# A nanobody against a DUF4359 domain-containing protein

The target was a DUF4359 domain-containing protein from Spirulinaceae.

Target sequence: MSAPPVASESALGLTALLGGSLLSLGTSAIAPTAAHAYIARSEISLTRQGTETYTAMLRRAEAIARAAAQRSFDSDVLVSSVSITVVGQNSGAIAPVFRLDVNRNNWRRQPDPQQWSTYFPISKLLLGFE

Starting nanobody, numbered sequentially rather than by an antibody scheme: QVQLQESGGGLVQAGGSLRLSCAASGRTFSTFAMGWFRQAPGKEREFVAAINFVGDTTKYVDSVKGRFTISRDNSKNTVYLEMNSLKPEDTAVYYCGASAYWGPNYRDPSSYDYWGQGTQVTVSS

Co-folded model of the target and the binder:
């Protein structure tokens, strides 16, 4: 009869605890739901400010997306990737300007939205920029 | 829909210079990212340079950095490749490509939707 003698993995409570269930004295014995890495998906809207150029709006959008990506990774270790769509607005027109898609390891190596984003150039025209 | 036509190729001595042009016809040139690729006989088409649709971001293969300059003039619907300090290994047919997107895959020929017919560049020693 093989007993698991390994108290070294005491995280599972395989150690022989004298006098009862391992977790009834110090923890709730709830069957854990398997934690799964996931993609955090979100959308950010930006409205053109004043007479800023499309390039200026893109740079502002990138700064906002950078902060949002960092918050997502910092807020939940299970976030393996982020997918952030930035939607521009100008005078009632609405169009996606870029989508940032990046995994945690690549973001840690290079936290730069321009490196990981796909831009949709037609949106400059759709949003009414010259 | 855009149609692309390269020009400016030719025969040049090593150390010399050429300027390639890629004229676009059709609408909405300013909404395309543009790239230059080259293909030597028996080889796959190779990335040379790319420029985003606003023209403020350029990318180059390492072997041409400091020698080649990509630029664009949206008022003339044209992208350029200024080639200086040419070497025999730059000999190839040069193609321009256009993409409806600007993204991490700019080096990949499959990310470009439209292509010109190419212009031959021959660098002799």
């Amino acid at each position: 009869m093989s007993a698991p003698p390994v108290a070294s993995e005491s995280a599972l409570g395989l150690t022989a605890l004298l006098g009862g269930s391992l977790l009834s004295l110090g923890t709730s014995a709830i069957a854990p739901t398997a934690a799964h890495a996931y993609i955090a998906r979100s959308e950010i809207s930006l409205t053109r400010q004043g007479t800023e150029t499309y390039t200026a709006m893109l740079r502002r959008a990138e700064a906002i997306a950078r902060a949002a990506a960092q918050r997502s990774f910092d807020s939940d270790v299970l976030v393996s990737s982020v997918s952030i769509t930035v939607v521009g607005q100008n005078s009632g027109a609405i169009a996606p300007v870029f989508r940032l898609d990046v995994n945690r390891n690549n973001w840690r190596r290079q936290p730069d939205p321009q490196q990981w984003s796909t831009y949709f150039p037609i949106s400059k025209l759709l949003l009414g920029f010259e | 829909q855009v149609q692309l036509q390269e020009s400016g190729g030719g025969l040049v001595q090593a150390g010399g210079s050429l300027r390639l042009s890629c004229a676009a016809s059709g609408r909405t040139f300013s909404t395309f990212a543009m790239g230059w690729f080259r293909q030597a006989p028996g080889k796959e088409r190779e990335f040379v340079a790319a420029i985003n649709f606003v023209g403020d971001t350029t990318k180059y293969v390492d072997s041409v950095k400091g020698r080649f300059t990509i630029s664009r003039d949206n008022s003339k619907n044209t992208v350029y490749l200024e080639m200086n300090s040419l070497k025999p290994e730059d000999t190839a047919v040069y193609y321009c490509g256009a993409s409806a997107y600007w993204g991490p895959n700019y080096r990949d020929p499959s990310s470009y939707d439209y292509w010109g017919q190419g212009t031959q560049v021959t660098v002799s020693s």

Every structure described here, and every gain, loss or neutral effect, was estimated by computation rather than measured.

## 1. Y101F and P104D

The predicted consequence of Y101F and P104D for complex formation was a large loss. In CDR3 of the starting nanobody, Y101 lay against target T118 and F120, while P104 rested on target W116. The candidate could not be placed reliably on the target, so its contacts were unknown. It lacked the tyrosine hydroxyl and had a charged side chain in place of a rigid, nonpolar ring, but this pair alone could not separate the two effects. The starting design remained the parent.

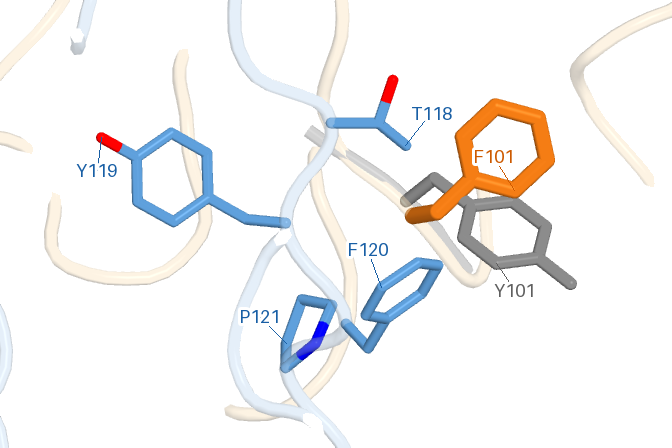
Y101F near target T118, Y119, F120 and P121, with the old side chain in gray, the new one in orange and target residues in blue. In every panel, a dashed line is a polar contact in that particular model; some don't hold up in repeat predictions, and the text doesn't count them.

## 2. F53W

F53W, in CDR2, was a large improvement on the parent in predicted binding. F53 had touched target Y54 and P121; W53 kept P121 and exchanged Y54 for L58 and Y119. The larger indole probably covered this hydrophobic patch more fully. A salt bridge between binder D56 and target R59 disappeared, which suggested that it was dispensable. This candidate became the parent.

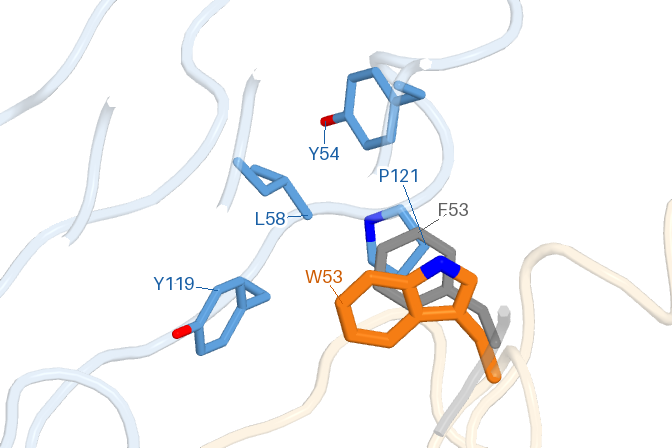
F53W among target Y54, L58, Y119 and P121.

## 3. T31Y

According to the prediction, the T31Y candidate bound about as well as the parent. In CDR1, T31 already sat against target P121, I122 and L125, and tyrosine met the same nonpolar residues. Its extra bulk found no new partner, and the mutation was not kept.

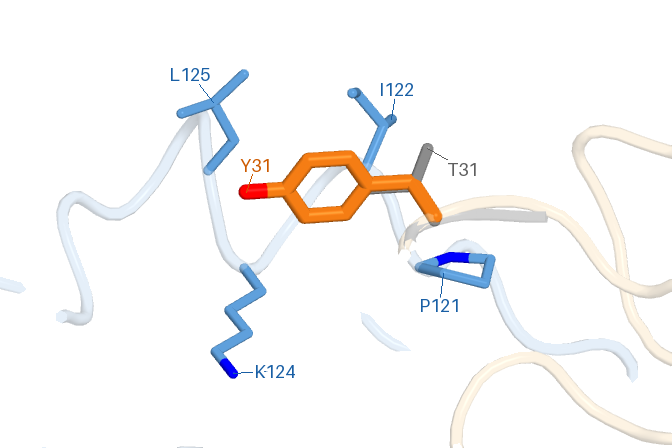
T31Y beside target P121, I122, K124 and L125.

## 4. W53I and D56E

Against the parent, the candidate with W53I and D56E lost heavily on predicted affinity. W53 had spanned target L58, Y119 and P121, whereas its CDR2 neighbor D56 had no stable partner. No dependable bound arrangement emerged for the candidate. Replacing a broad ring with a short, branched side chain was the likelier cause, although neither mutation was examined alone. Both were discarded.

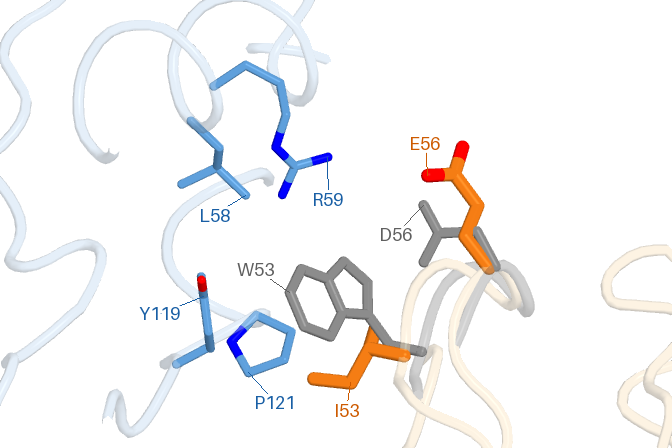
W53I and D56E, superimposed on the parent's pose, near target L58, R59, Y119 and P121.

## 5. T31Y and A100K

For T31Y combined with A100K, the computed effect on complex formation was a gain. Y31 again lay against target P121, I122 and L125. In CDR3, K100 only grazed target Y119 and P121, as alanine had. Since T31Y alone had been neutral on the same parent, the comparison pointed to the lysine, by itself or in concert with Y31, though the contacts did not reveal why. Both mutations were carried forward in the new parent.

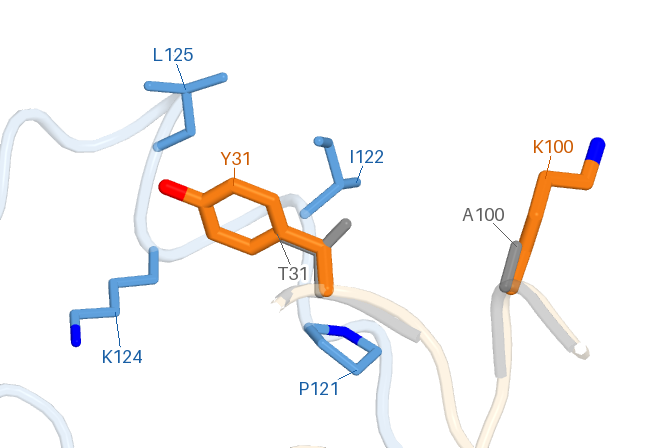
T31Y and A100K, with target P121, I122, K124 and L125.

## 6. W102F

W102F marked a steep regression from the parent in modelled binding. In CDR3, W102 had engaged target Y119 in two ways, through a hydrogen bond between their backbones and through packing. F102 preserved the hydrogen bond but lost the packing. The smaller ring apparently could not supply the surface that the indole offered, so aromatic character alone was not enough. Tryptophan was retained.

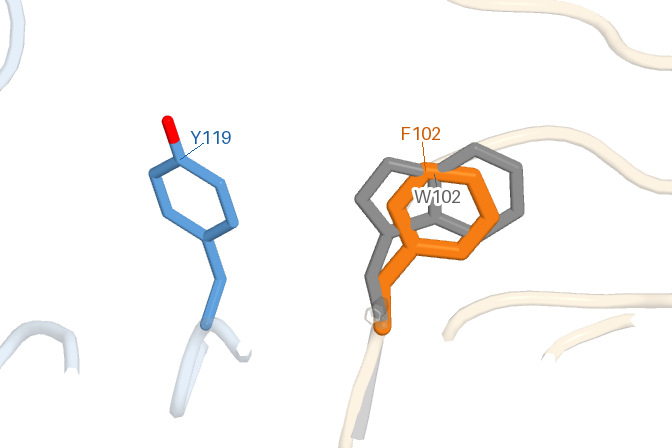
W102F next to target Y119.

## 7. W102H and G103S

The candidate carrying W102H and G103S was predicted to bind far worse than the parent. Before the change, W102 held target Y119 and G103 skimmed target S117 and T118; afterward, the nanobody's position was too uncertain to assign contacts. Histidine is smaller and more polar than tryptophan, and serine allows fewer backbone conformations than glycine. Either could have disturbed the loop, and neither was adopted.

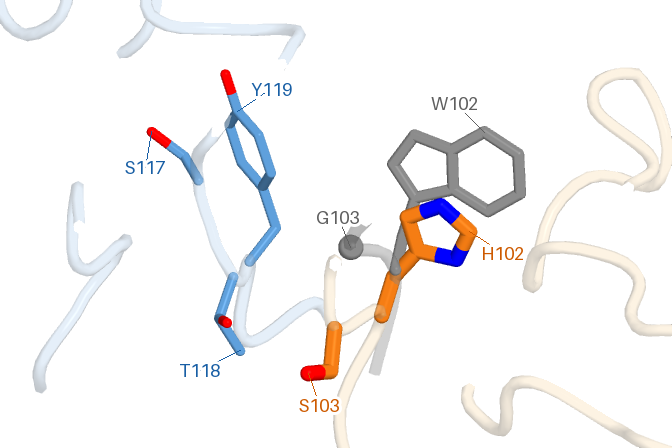
W102H and G103S alongside target S117, T118 and Y119.

## 8. Y101F

Y101F on its own roughly tied with the parent on predicted affinity. Phenylalanine lay against target T118 and F120 just as tyrosine had, so the hydroxyl appeared to contribute little. This cast suspicion on P104D in the first candidate, although that pair had been made on a different parent. Y101 stayed in place.

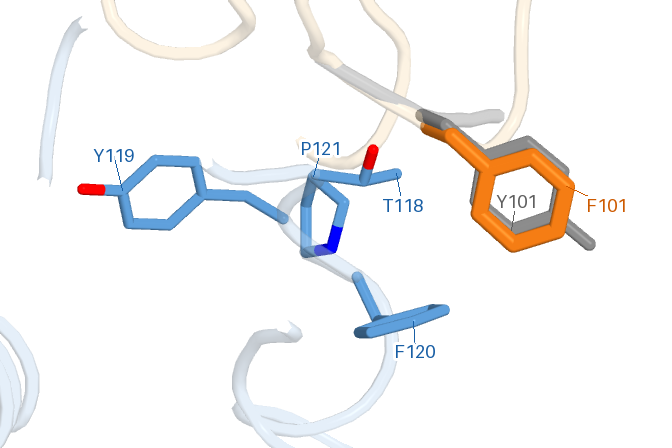
Y101F with target T118, Y119, F120 and P121.

## 9. Y101R and G103E

Together, Y101R and G103E brought a large loss in predicted complex formation. The parent's Y101 and G103 faced an uncharged stretch of target strand, the former against T118 and F120 and the latter brushing S117 and T118. The candidate had no trustworthy placement. Long, charged side chains may have been costly to bury there, but the blame could not be divided between them. The parent was unchanged.

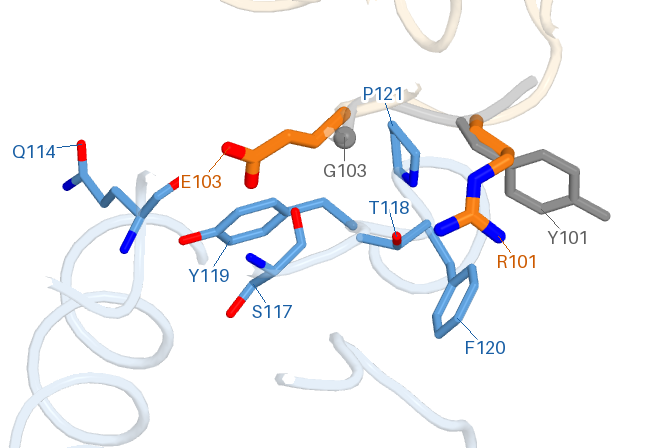
Y101R and G103E, overlaid on the parent's pose, near target Q114 and S117 through P121.

## 10. F32L

F32L represented essentially no change from the parent in computed binding. Neither phenylalanine nor leucine at this CDR1 position made lasting contact with the target, which probably explained the tolerance. The candidate was set aside.

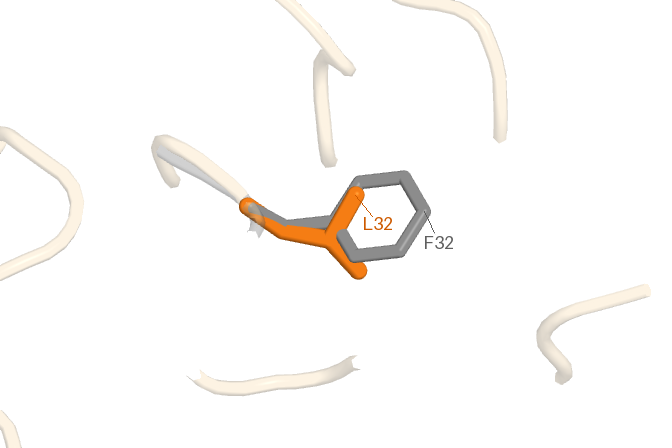
F32L, with no target residue near enough to be drawn.

## 11. Y31I and G103Q

By prediction, the candidate with Y31I and G103Q bound much more weakly than the parent. I31 kept the tyrosine's partners, target P121, I122 and L125. Q103 pressed against target T118, where glycine had only skimmed S117 and T118. Elsewhere, binder D56 regained its salt bridge with target R59, and binder P104 picked up target S117.

These added contacts did not account for the loss. Glutamine might have strained a loop suited to glycine, or isoleucine might have fitted its patch less well. Both mutations were dropped.

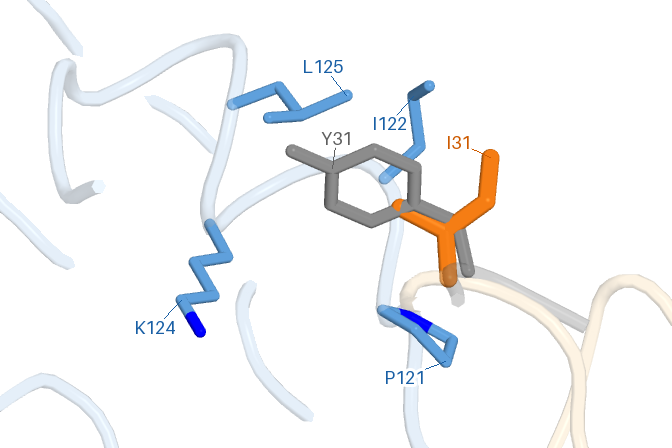
Y31I beside target P121, I122, K124 and L125.

## 12. S111A

Set against the parent, S111A came out about even on expected affinity. This CDR3 position had no persistent target partner as either serine or alanine, so removing the hydroxyl presumably left the interface undisturbed. The mutation was not carried forward.

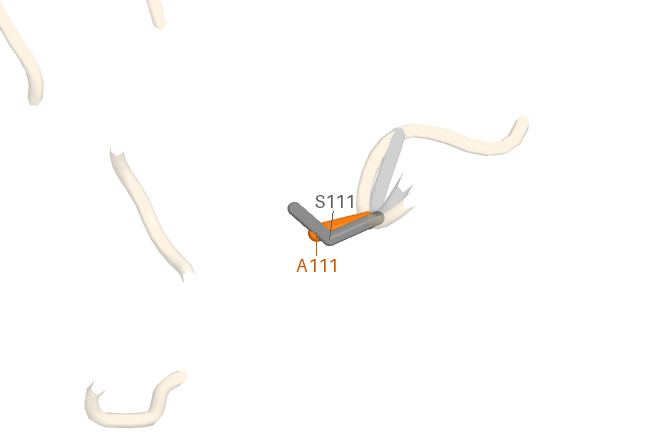
S111A, with no target residue close enough to appear.

## 13. W102Q and G103N

The modelled consequence of W102Q and G103N for complex formation was a severe loss. The mutations removed the indole that had rested on target Y119 and added a side chain where glycine had passed close to target S117 and T118. No reliable complex was obtained from which to read new contacts. The result agreed with a need for tryptophan at 102, though asparagine could also have contributed. The parent stood.

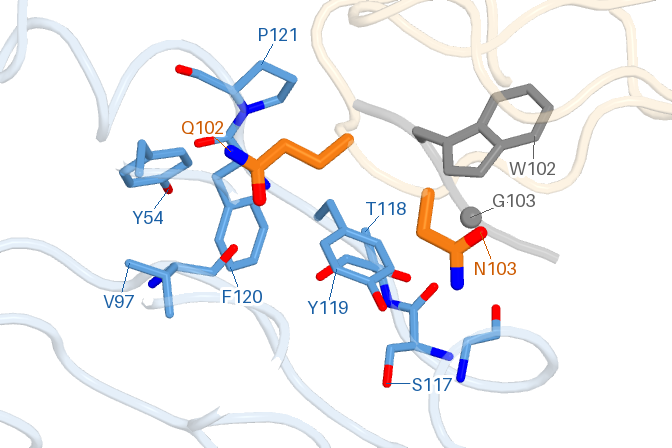
W102Q and G103N, placed on the parent's pose, with target residues including S117, T118, Y119 and F120.

## 14. Y101L and P104I

Y101L with P104I was a major regression from the parent in predicted binding. L101 still met target T118 and F120, and I104 still met target W116, so the contacts offered no explanation. One possibility was that proline had held CDR3 in a shape that isoleucine could not maintain, but this candidate did not isolate either mutation. The pair was rejected.

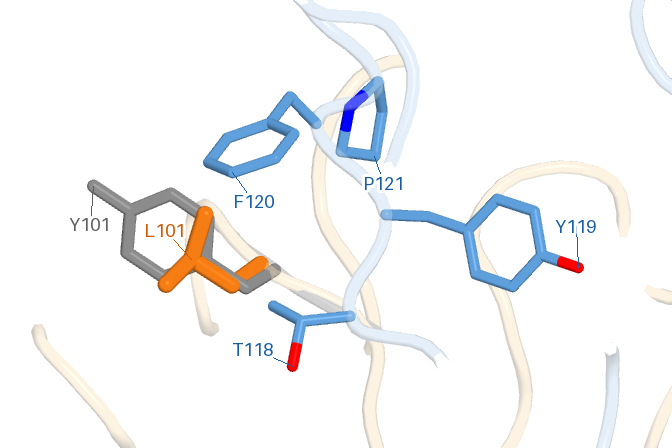
Y101L near target T118, Y119, F120 and P121.

## 15. F32L and Y101L

According to the prediction, the candidate with F32L and Y101L bound better than the parent. L32, like F32, had no steady partner, and L101 kept the tyrosine's contacts with target T118 and F120. Because F32L alone had been neutral, the gain seemed to depend on L101, possibly helped by L32. Leucine may have fitted that surface more comfortably, although the unchanged contacts could not confirm it. The result also made P104I the likelier source of the preceding loss. Both leucines were kept.

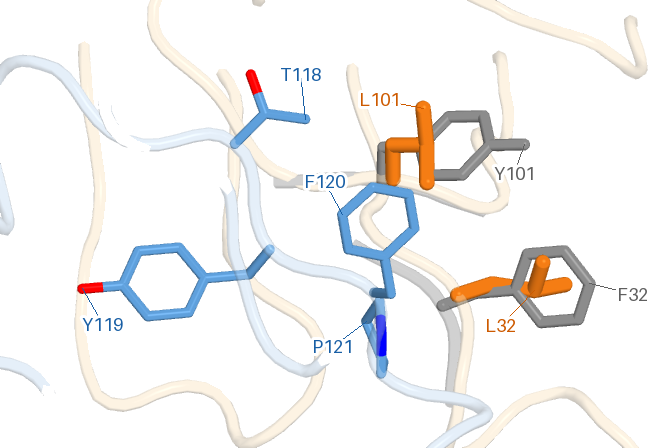
Y101L and F32L, with target T118, Y119, F120 and P121.

## The final design and what the target favored

The last candidate was the best overall. It carried T31Y, F32L, F53W, A100K and Y101L, had a confidently modelled interface, and was predicted to bind far better than the starting nanobody.

Final sequence: QVQLQESGGGLVQAGGSLRLSCAASGRTFSYLAMGWFRQAPGKEREFVAAINWVGDTTKYVDSVKGRFTISRDNSKNTVYLEMNSLKPEDTAVYYCGASKLWGPNYRDPSSYDYWGQGTQVTVSS

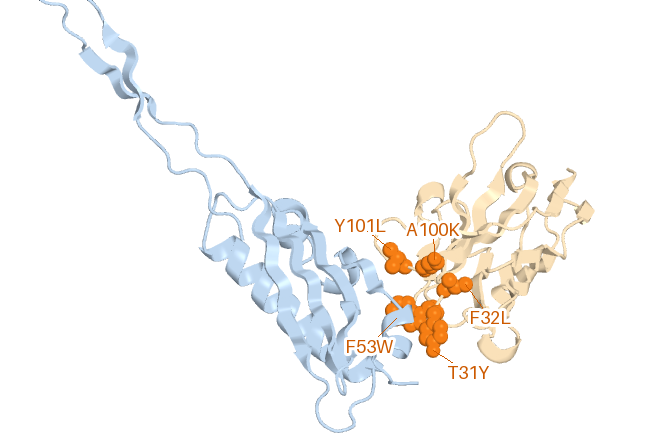
The whole final complex, with the target in pale blue, the binder in pale orange and the side chains that differ from the start as orange spheres.

The predictions favored hydrophobic coverage of the target strand from S117 to F120 and the helical residues around it. The clearest preferences were for tryptophan at binder position 53, spanning target L58, Y119 and P121, and at 102, joining target Y119 through both packing and a backbone hydrogen bond. Phenylalanine was far poorer at either site.

Binder position 101 accepted an aromatic ring or leucine against target T118 and F120, with leucine doing best in the company of L32. Binder Y31 covered target P121, I122 and L125, and in the final model it also touched and hydrogen-bonded to target E130. Its introduction, however, brought a gain only when paired with K100.

The predictions also favored keeping binder G103 beside the strand and P104 on target W116. Every candidate that replaced either fared far worse, although each carried a second mutation. The changes to avoid were therefore shrinking either tryptophan, disturbing that glycine and proline, and probably placing charges at 101, 103 or 104. Single mutations at the noncontacting positions 32 and 111 made little difference, and extra contacts, even a salt bridge, did not guarantee stronger predicted binding.